Interviewer: The target is a DUF488 domain-containing protein: MDIRLKRAYDHAARSDGPRILVDRIWPRGVAKEDADIAHWLKGLAPSSELRKWFGHDPDRWPGFRDRYFKELKSDGAAEDLDLFRQILKEHKRVTLVFAAKDTDHNNAVALRDFALSDQL

The starting minibinder is: GEEEREALRKRLLIRMFILDEAIRELESAEAQNPTTEYDEEIARLTGQYADAYEEYEDNFGEELPENQRDVYLEALQ

Computed backbone of the complex, before any changes:
């Protein structure tokens, strides 16, 4: 399974496969027509509380990742996680789309790690 | 009432527009001047934008319109 990551502000490409937006909010200033989002899975986004606590602070990354994994296993994420599993079964490649500026420490990175681990 | 609710809607749309412009300006300055670091300020403003966005959805139960510029300009009226 090939799971790619791409910022919402980078150009969509056919080679992305289905593009899955995994943020709670829509990316600033990106027209929906241009974004080419196949699925917006808001239930996979971190909670507002976790987002605020993390604040994109790299020192908090391990704590963010651990707490986010717990949220993905919760009832609140269950419906969208089931849909995500279905999408991964139907396609050879998907691209997780996110707005964060830090491309190494964001929810999409953590979701890909989760999906490639034994925890999915 | 409805007047207070519509005033809140306009305030949130205006706030998101102002924050978006401020973030874009800092990102542009950082790109043009790589030794300049605005990461903390960009992160702070991005968090404020997300807070306003979530408050908007919580209060009005809808996504932001696709024509965000037109909506922001109407809210300034």
């Amino acid at each position: 399974m090939d799971i790619r990551l791409k910022r919402a502000y980078d150009h969509a490409a056919r080679s992305d496969g289905p593009r899955i937006l995994v943020d709670r909010i829509w990316p600033r200033g990106v027209a929906k027509e241009d974004a080419d989002i196949a699925h917006w899975l808001k239930g996979l986004a971190p909670s507002s509380e976790l987002r605020k606590w993390f604040g994109h602070d790299p020192d908090r990354w391990p704590g963010f990742r651990d707490r986010y994994f717990k949220e993905l296993k919760s009832d609140g994420a269950a419906e969208d996680l089931d849909l995500f599993r279905q999408i991964l079964k139907e396609h050879k490649r998907v691209t997780l789309v996110f707005a964060a500026k830090d491309t190494d420490h964001n929810n999409a990175v953590a979701l890909r790690d989760f999906a490639l681990s034994d925890q999915l | 009432g409805e007047e207070e609710r519509e005033a809140l809607r306009k305030r949130l749309l205006i706030r998101m527009f102002i924050l978006d412009e401020a973030i874009r300006e800092l990102e542009s300055a950082e790109a043009q001047n790589p030794t300049t670091e605005y990461d903390e300020e960009i992160a702070r403003l991005t968090g404020q934008y997300a807070d306003a966005y979530e408050e908007y959805e919580d209060n009005f139960g809808e996504e932001l319109p696709e024509n965000q510029r037109d909506v922001y300009l109407e809210a300034l009226q």

All structures and binding effects here are computed predictions, untested by experiment.

Is A50Q/D51W tolerated without loss of predicted affinity?

Designer: No, predicted affinity is lost. In the starting design, our reference, both positions lie on helix 2: Ala50 rests against target Arg51, and Asp51 forms salt bridges with target Arg51 and Lys52. The variant has no reliable bound model. Lost negative charge or added bulk could be responsible.

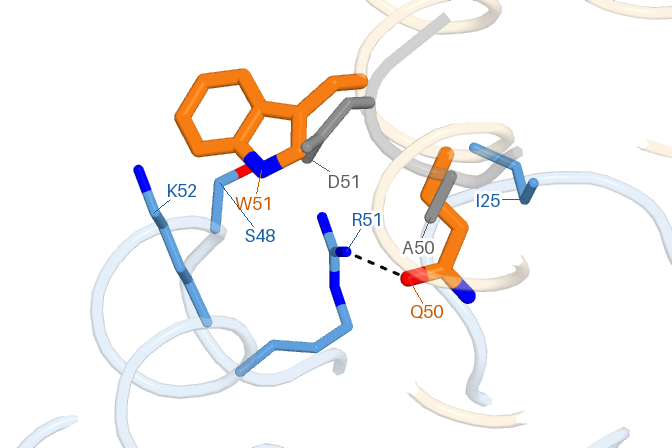
A50Q/D51W near target Ile25, Ser48, Arg51 and Lys52, with old side chains gray, new ones orange and target residues blue. Here and below, any dashes link polar atoms that lie close in one sampled model; some don't hold up in repeat predictions, and the text doesn't count them.

Interviewer: What is the expected binding outcome of E66S?

Designer: Probably unchanged binding. In the binder's loop, serine lies against target Lys32 as glutamate does. Elsewhere, binder Ala50 leaves target Arg51 and binder Tyr53 loses its hydrogen bond to the target's Trp26 backbone, at no apparent net cost. The reference stays.

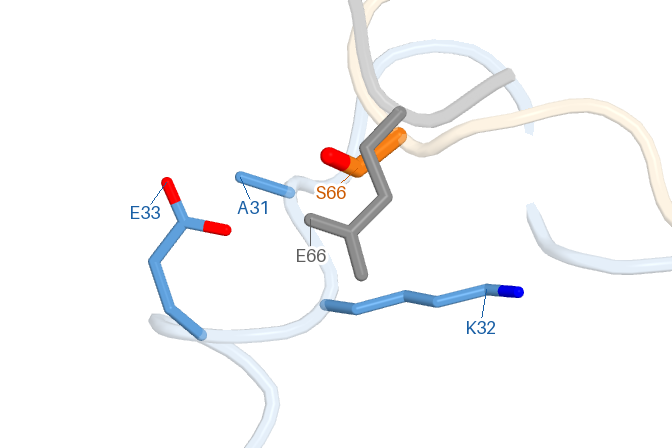
E66S beside target Ala31, Lys32 and Glu33.

Interviewer: If Q68T were made, would predicted binding suffer?

Designer: No, it is expected to hold steady. Gln68, on binder helix 3, only grazes target Trp26 and Gly29, and threonine makes no lasting contact, so there seems little to lose. Gln68 is kept.

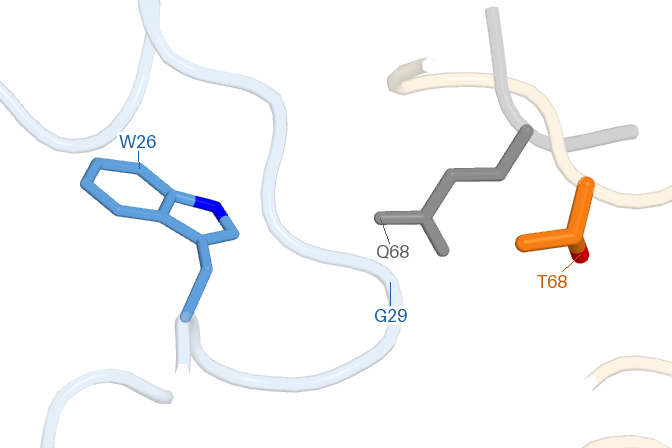
Q68T with target Trp26 and Gly29.

Interviewer: Does the E54I variant enhance modeled binding?

Designer: Yes, it enhances predicted binding. On binder helix 2, Glu54 contacts target Arg24, hydrogen-bonds to Ser48 and pairs with Arg51. Isoleucine keeps only the Arg24 contact. Binder Ala50 shifts from target Arg51 to Ile25, and binder Asp58 loses its salt bridge to target Arg24. A gain despite these polar losses suggests that a nonpolar side chain suits this spot, perhaps against the arginine's hydrocarbon stem. This becomes the reference.

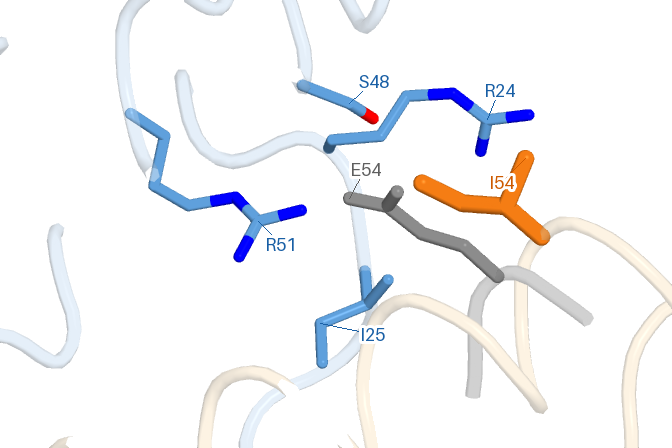
E54I among target Arg24, Ile25, Ser48 and Arg51.

Interviewer: Is Y72M tolerated without a drop in computed affinity?

Designer: Yes, with predicted affinity about the same. Neither side chain at this helix 3 position steadily touches the target, which probably explains the indifference. The binder keeps Tyr72.

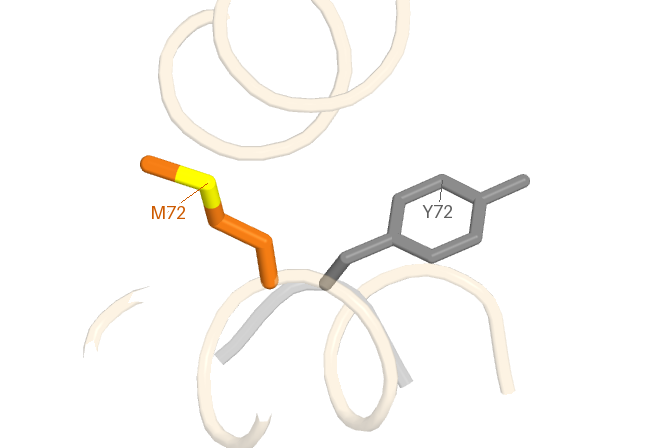
Y72M, with no target residue close enough to draw.

Interviewer: What binding outcome is expected from E66R?

Designer: Probably no change. In the current reference, loop residue Glu66 lies against target Ala31 and Lys32 and hydrogen-bonds to the Lys32 backbone, but sits near the target's like-charged Glu33. Arginine trades all this for a salt bridge with Glu33. The gain and losses may cancel, and the reference stands.

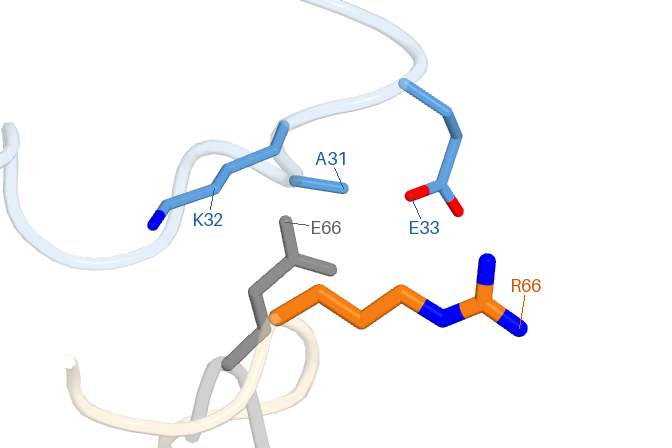
E66R beside target Ala31, Lys32 and Glu33.

Interviewer: Would modeled binding suffer with E30G/E63A?

Designer: No, it is predicted to hold. Glu30 on binder helix 1 gives up its salt bridge to target Lys101, and Glu63 in the loop gives up its own to target Lys32. Neither replacement maintains a contact. These pairings seem dispensable here, as charge pairs exposed to water often are. Neither substitution is carried forward.

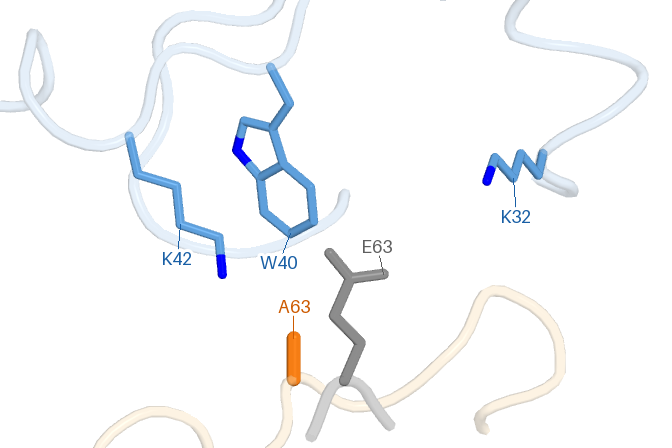
E63A with target Lys32, Trp40 and Lys42.

Interviewer: Does D20Y/E27V enhance predicted binding?

Designer: No, it greatly reduces predicted binding. Asp20 and Glu27, on the same face of binder helix 1, both form salt bridges with target Arg28. With both replaced, the binder cannot be placed on the target with confidence. That suggests acids around this arginine matter, though their separate contributions are unknown. Both stay.

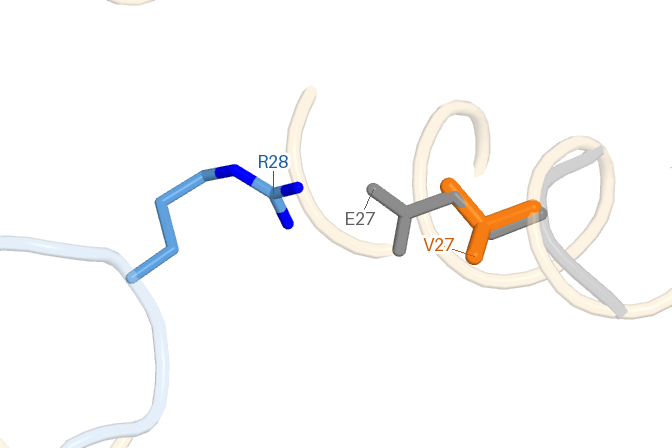
E27V near target Arg28, with the variant laid onto the reference's pose.

Interviewer: Can the binder take G47S/E57L without losing predicted affinity?

Designer: No, computed affinity falls. On helix 2, Ser47 adds a hydrogen bond to target Arg51, but Leu57 forfeits glutamate's salt bridges to target Arg24 and Lys42. Binder Asp58 regains target Arg24, and binder Ile54 replaces Ala50 against target Ile25. Losing the acid is a plausible cause, although the substitutions aren't separated. The reference is unchanged.

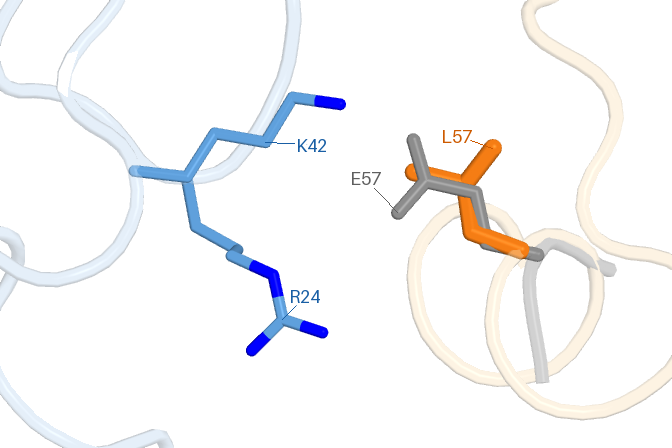
E57L with target Arg24 and Lys42.

Interviewer: What is the expected effect of P65G/E66S on binding?

Designer: Probably much improved binding. In the binder's loop, Pro65 has no stable contact, whereas Gly65 brushes target Trp26 and Trp40. Ser66 settles against target Trp26 and Lys32, giving up glutamate's backbone hydrogen bond but also its like-charge encounter with target Glu33. Binder Gln68 now hydrogen-bonds to the Trp26 backbone, and binder Ile54 reaches target Ile25. Salt bridges from binder Glu57 to target Lys42 and binder Glu63 to target Lys32 disappear.

Since E66S alone is neutral in the starting design, replacing rigid proline may let the loop fit better, possibly in cooperation with serine. This variant is the new reference.

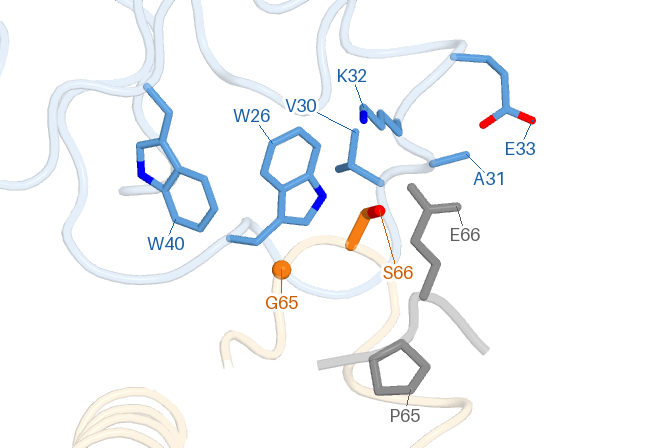
P65G/E66S with target Trp26, Lys32, Glu33 and Trp40.

Interviewer: If E63Y were made, would computed binding suffer?

Designer: Yes, predicted binding would suffer badly. Loop residue Glu63 now rests on target Trp40 and pairs with Lys42. Tyrosine merely skims that lysine, which pairs with binder Glu57 instead. Alanine is tolerated here in the earlier E30G/E63A variant, so either the altered loop depends more on glutamate or tyrosine is too bulky. Glu63 stays.

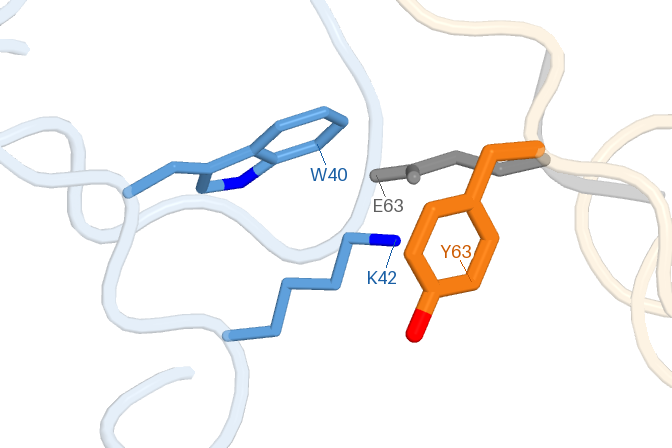
E63Y beside target Trp40 and Lys42.

Interviewer: Does the D51K/Q68N variant strengthen modeled binding?

Designer: No, it sharply weakens it in the prediction. Binder Lys51 loses aspartate's salt bridges with target Arg51 and Lys52 and brings positive charge toward a positive patch. Binder Asn68, shorter than glutamine, loses the hydrogen bond to the target's Trp26 backbone. The binder's Gly65 backbone gains a bond to Trp26, but its Ser66 leaves that residue and its Ile54 leaves target Ile25. Either substitution could be costly, and neither is kept.

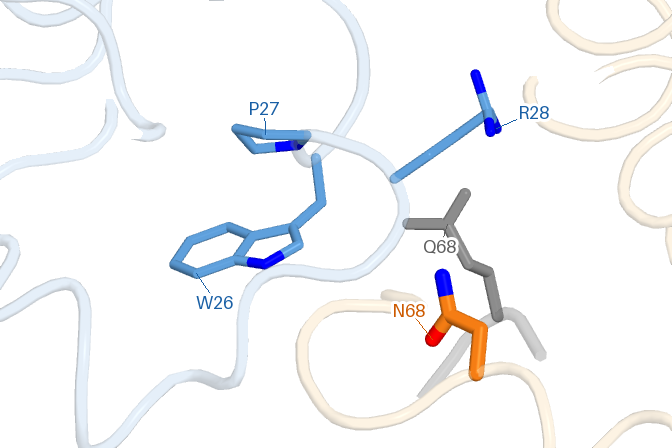
Q68N near target Trp26, Pro27 and Arg28.

Interviewer: Is R24E/Y53F tolerated without loss of modeled affinity?

Designer: No, the predicted loss is large. On helix 1, replacing the binder's Arg24 removes a like charge near target Arg28, though glutamate hardly reaches it. On helix 2, Phe53 contacts target Ile25, Trp26 and Trp40, but lacks the hydroxyl that bonds tyrosine to the Trp26 backbone. Binder Glu57 regains target Lys42. The missing hydrogen bond is a reasonable suspect, but R24E may contribute. The reference stands.

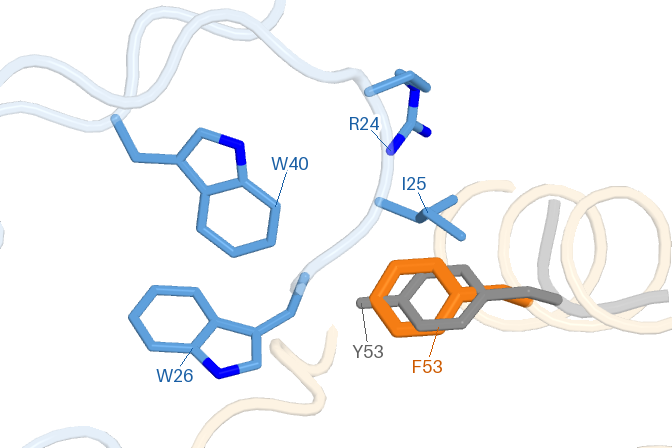
Y53F among target Arg24, Ile25, Trp26 and Trp40.

Interviewer: What is G47R/S66E expected to do to binding?

Designer: Probably diminish it. Binder Gly47 only brushes target Arg51, while Arg47 leans on target Gly55. Binder Glu66 touches target Trp26 and Lys32 just as serine does. These contacts don't explain the decline, and neither substitution is adopted.

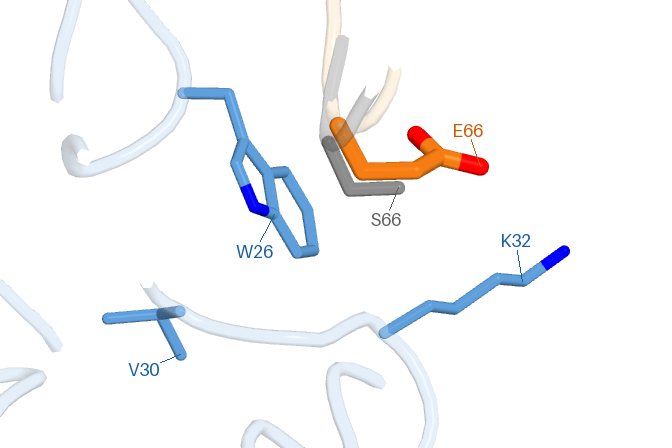
S66E beside target Trp26, Val30 and Lys32.

Interviewer: Would G47I/Y49A make predicted binding suffer?

Designer: Yes, it is expected to suffer severely. In the reference, Tyr49 on binder helix 2 lies against target Ile25 and Arg28, and the variant yields no trustworthy bound arrangement. Removing the ring may leave a gap, or isoleucine may crowd the space near target Arg51. The reference is retained.

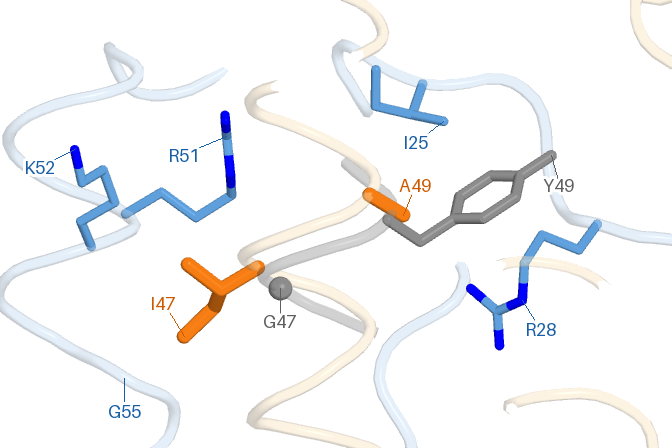
G47I/Y49A with target Ile25, Arg28, Arg51, Lys52 and Gly55.

Interviewer: Does E57D enhance computed binding?

Designer: No, it reduces predicted binding. Both acids at this helix 2 position form a salt bridge with target Arg24, so the contacts offer no clear reason. The shorter aspartate may reach it with poorer geometry. Glu57 stays.

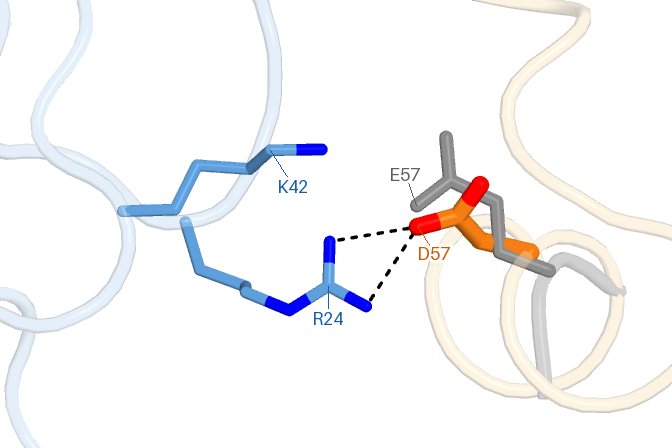
E57D with target Arg24 and Lys42.

Interviewer: Which design is best overall?

Designer: The E54I/P65G/E66S variant, which has a confidently modeled interface and is predicted to bind far better than the start: GEEEREALRKRLLIRMFILDEAIRELESAEAQNPTTEYDEEIARLTGQYADAYIEYEDNFGEELGSNQRDVYLEALQ

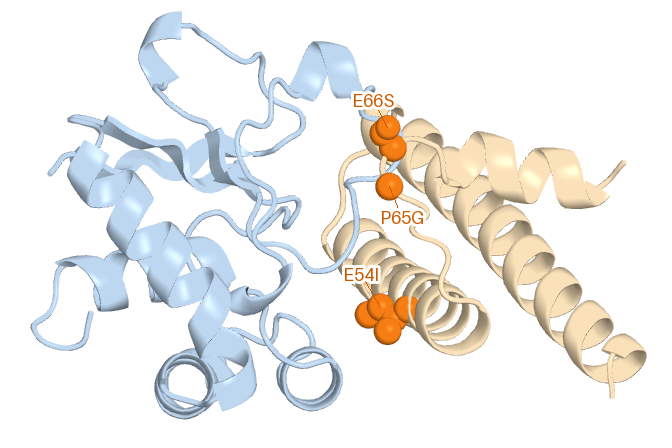
The final complex, with the target pale blue, the binder pale orange and the side chains changed by E54I/P65G/E66S as orange spheres.

Interviewer: What does this target want from a binder?

Designer: The predictions favor acids facing its basic residues, around close packing on target Ile25 and Trp26. Binder Asp20 and Glu27 meet target Arg28, binder Asp51 meets target Arg51 and Lys52, binder Glu57 meets target Arg24, and binder Glu63 meets target Lys42 and Trp40.

For packing, they favor the binder's aromatic Tyr49 and nonpolar Ile54, with Tyr53 and Gln68 hydrogen-bonding to the target's Trp26 backbone and small Gly65 and Ser66 in the loop. Support is most direct for Ile54, Glu57 and Glu63, since the rest comes from paired substitutions.

They argue against shortening binder Glu57 or putting tyrosine at 63. Less certainly, they discourage removing the acids at 20, 27 and 51, trimming Tyr49, Tyr53 or Gln68, or enlarging Gly47. Still, a salt bridge is not always worth keeping: at binder position 54, predicted binding is better with a hydrophobic side chain.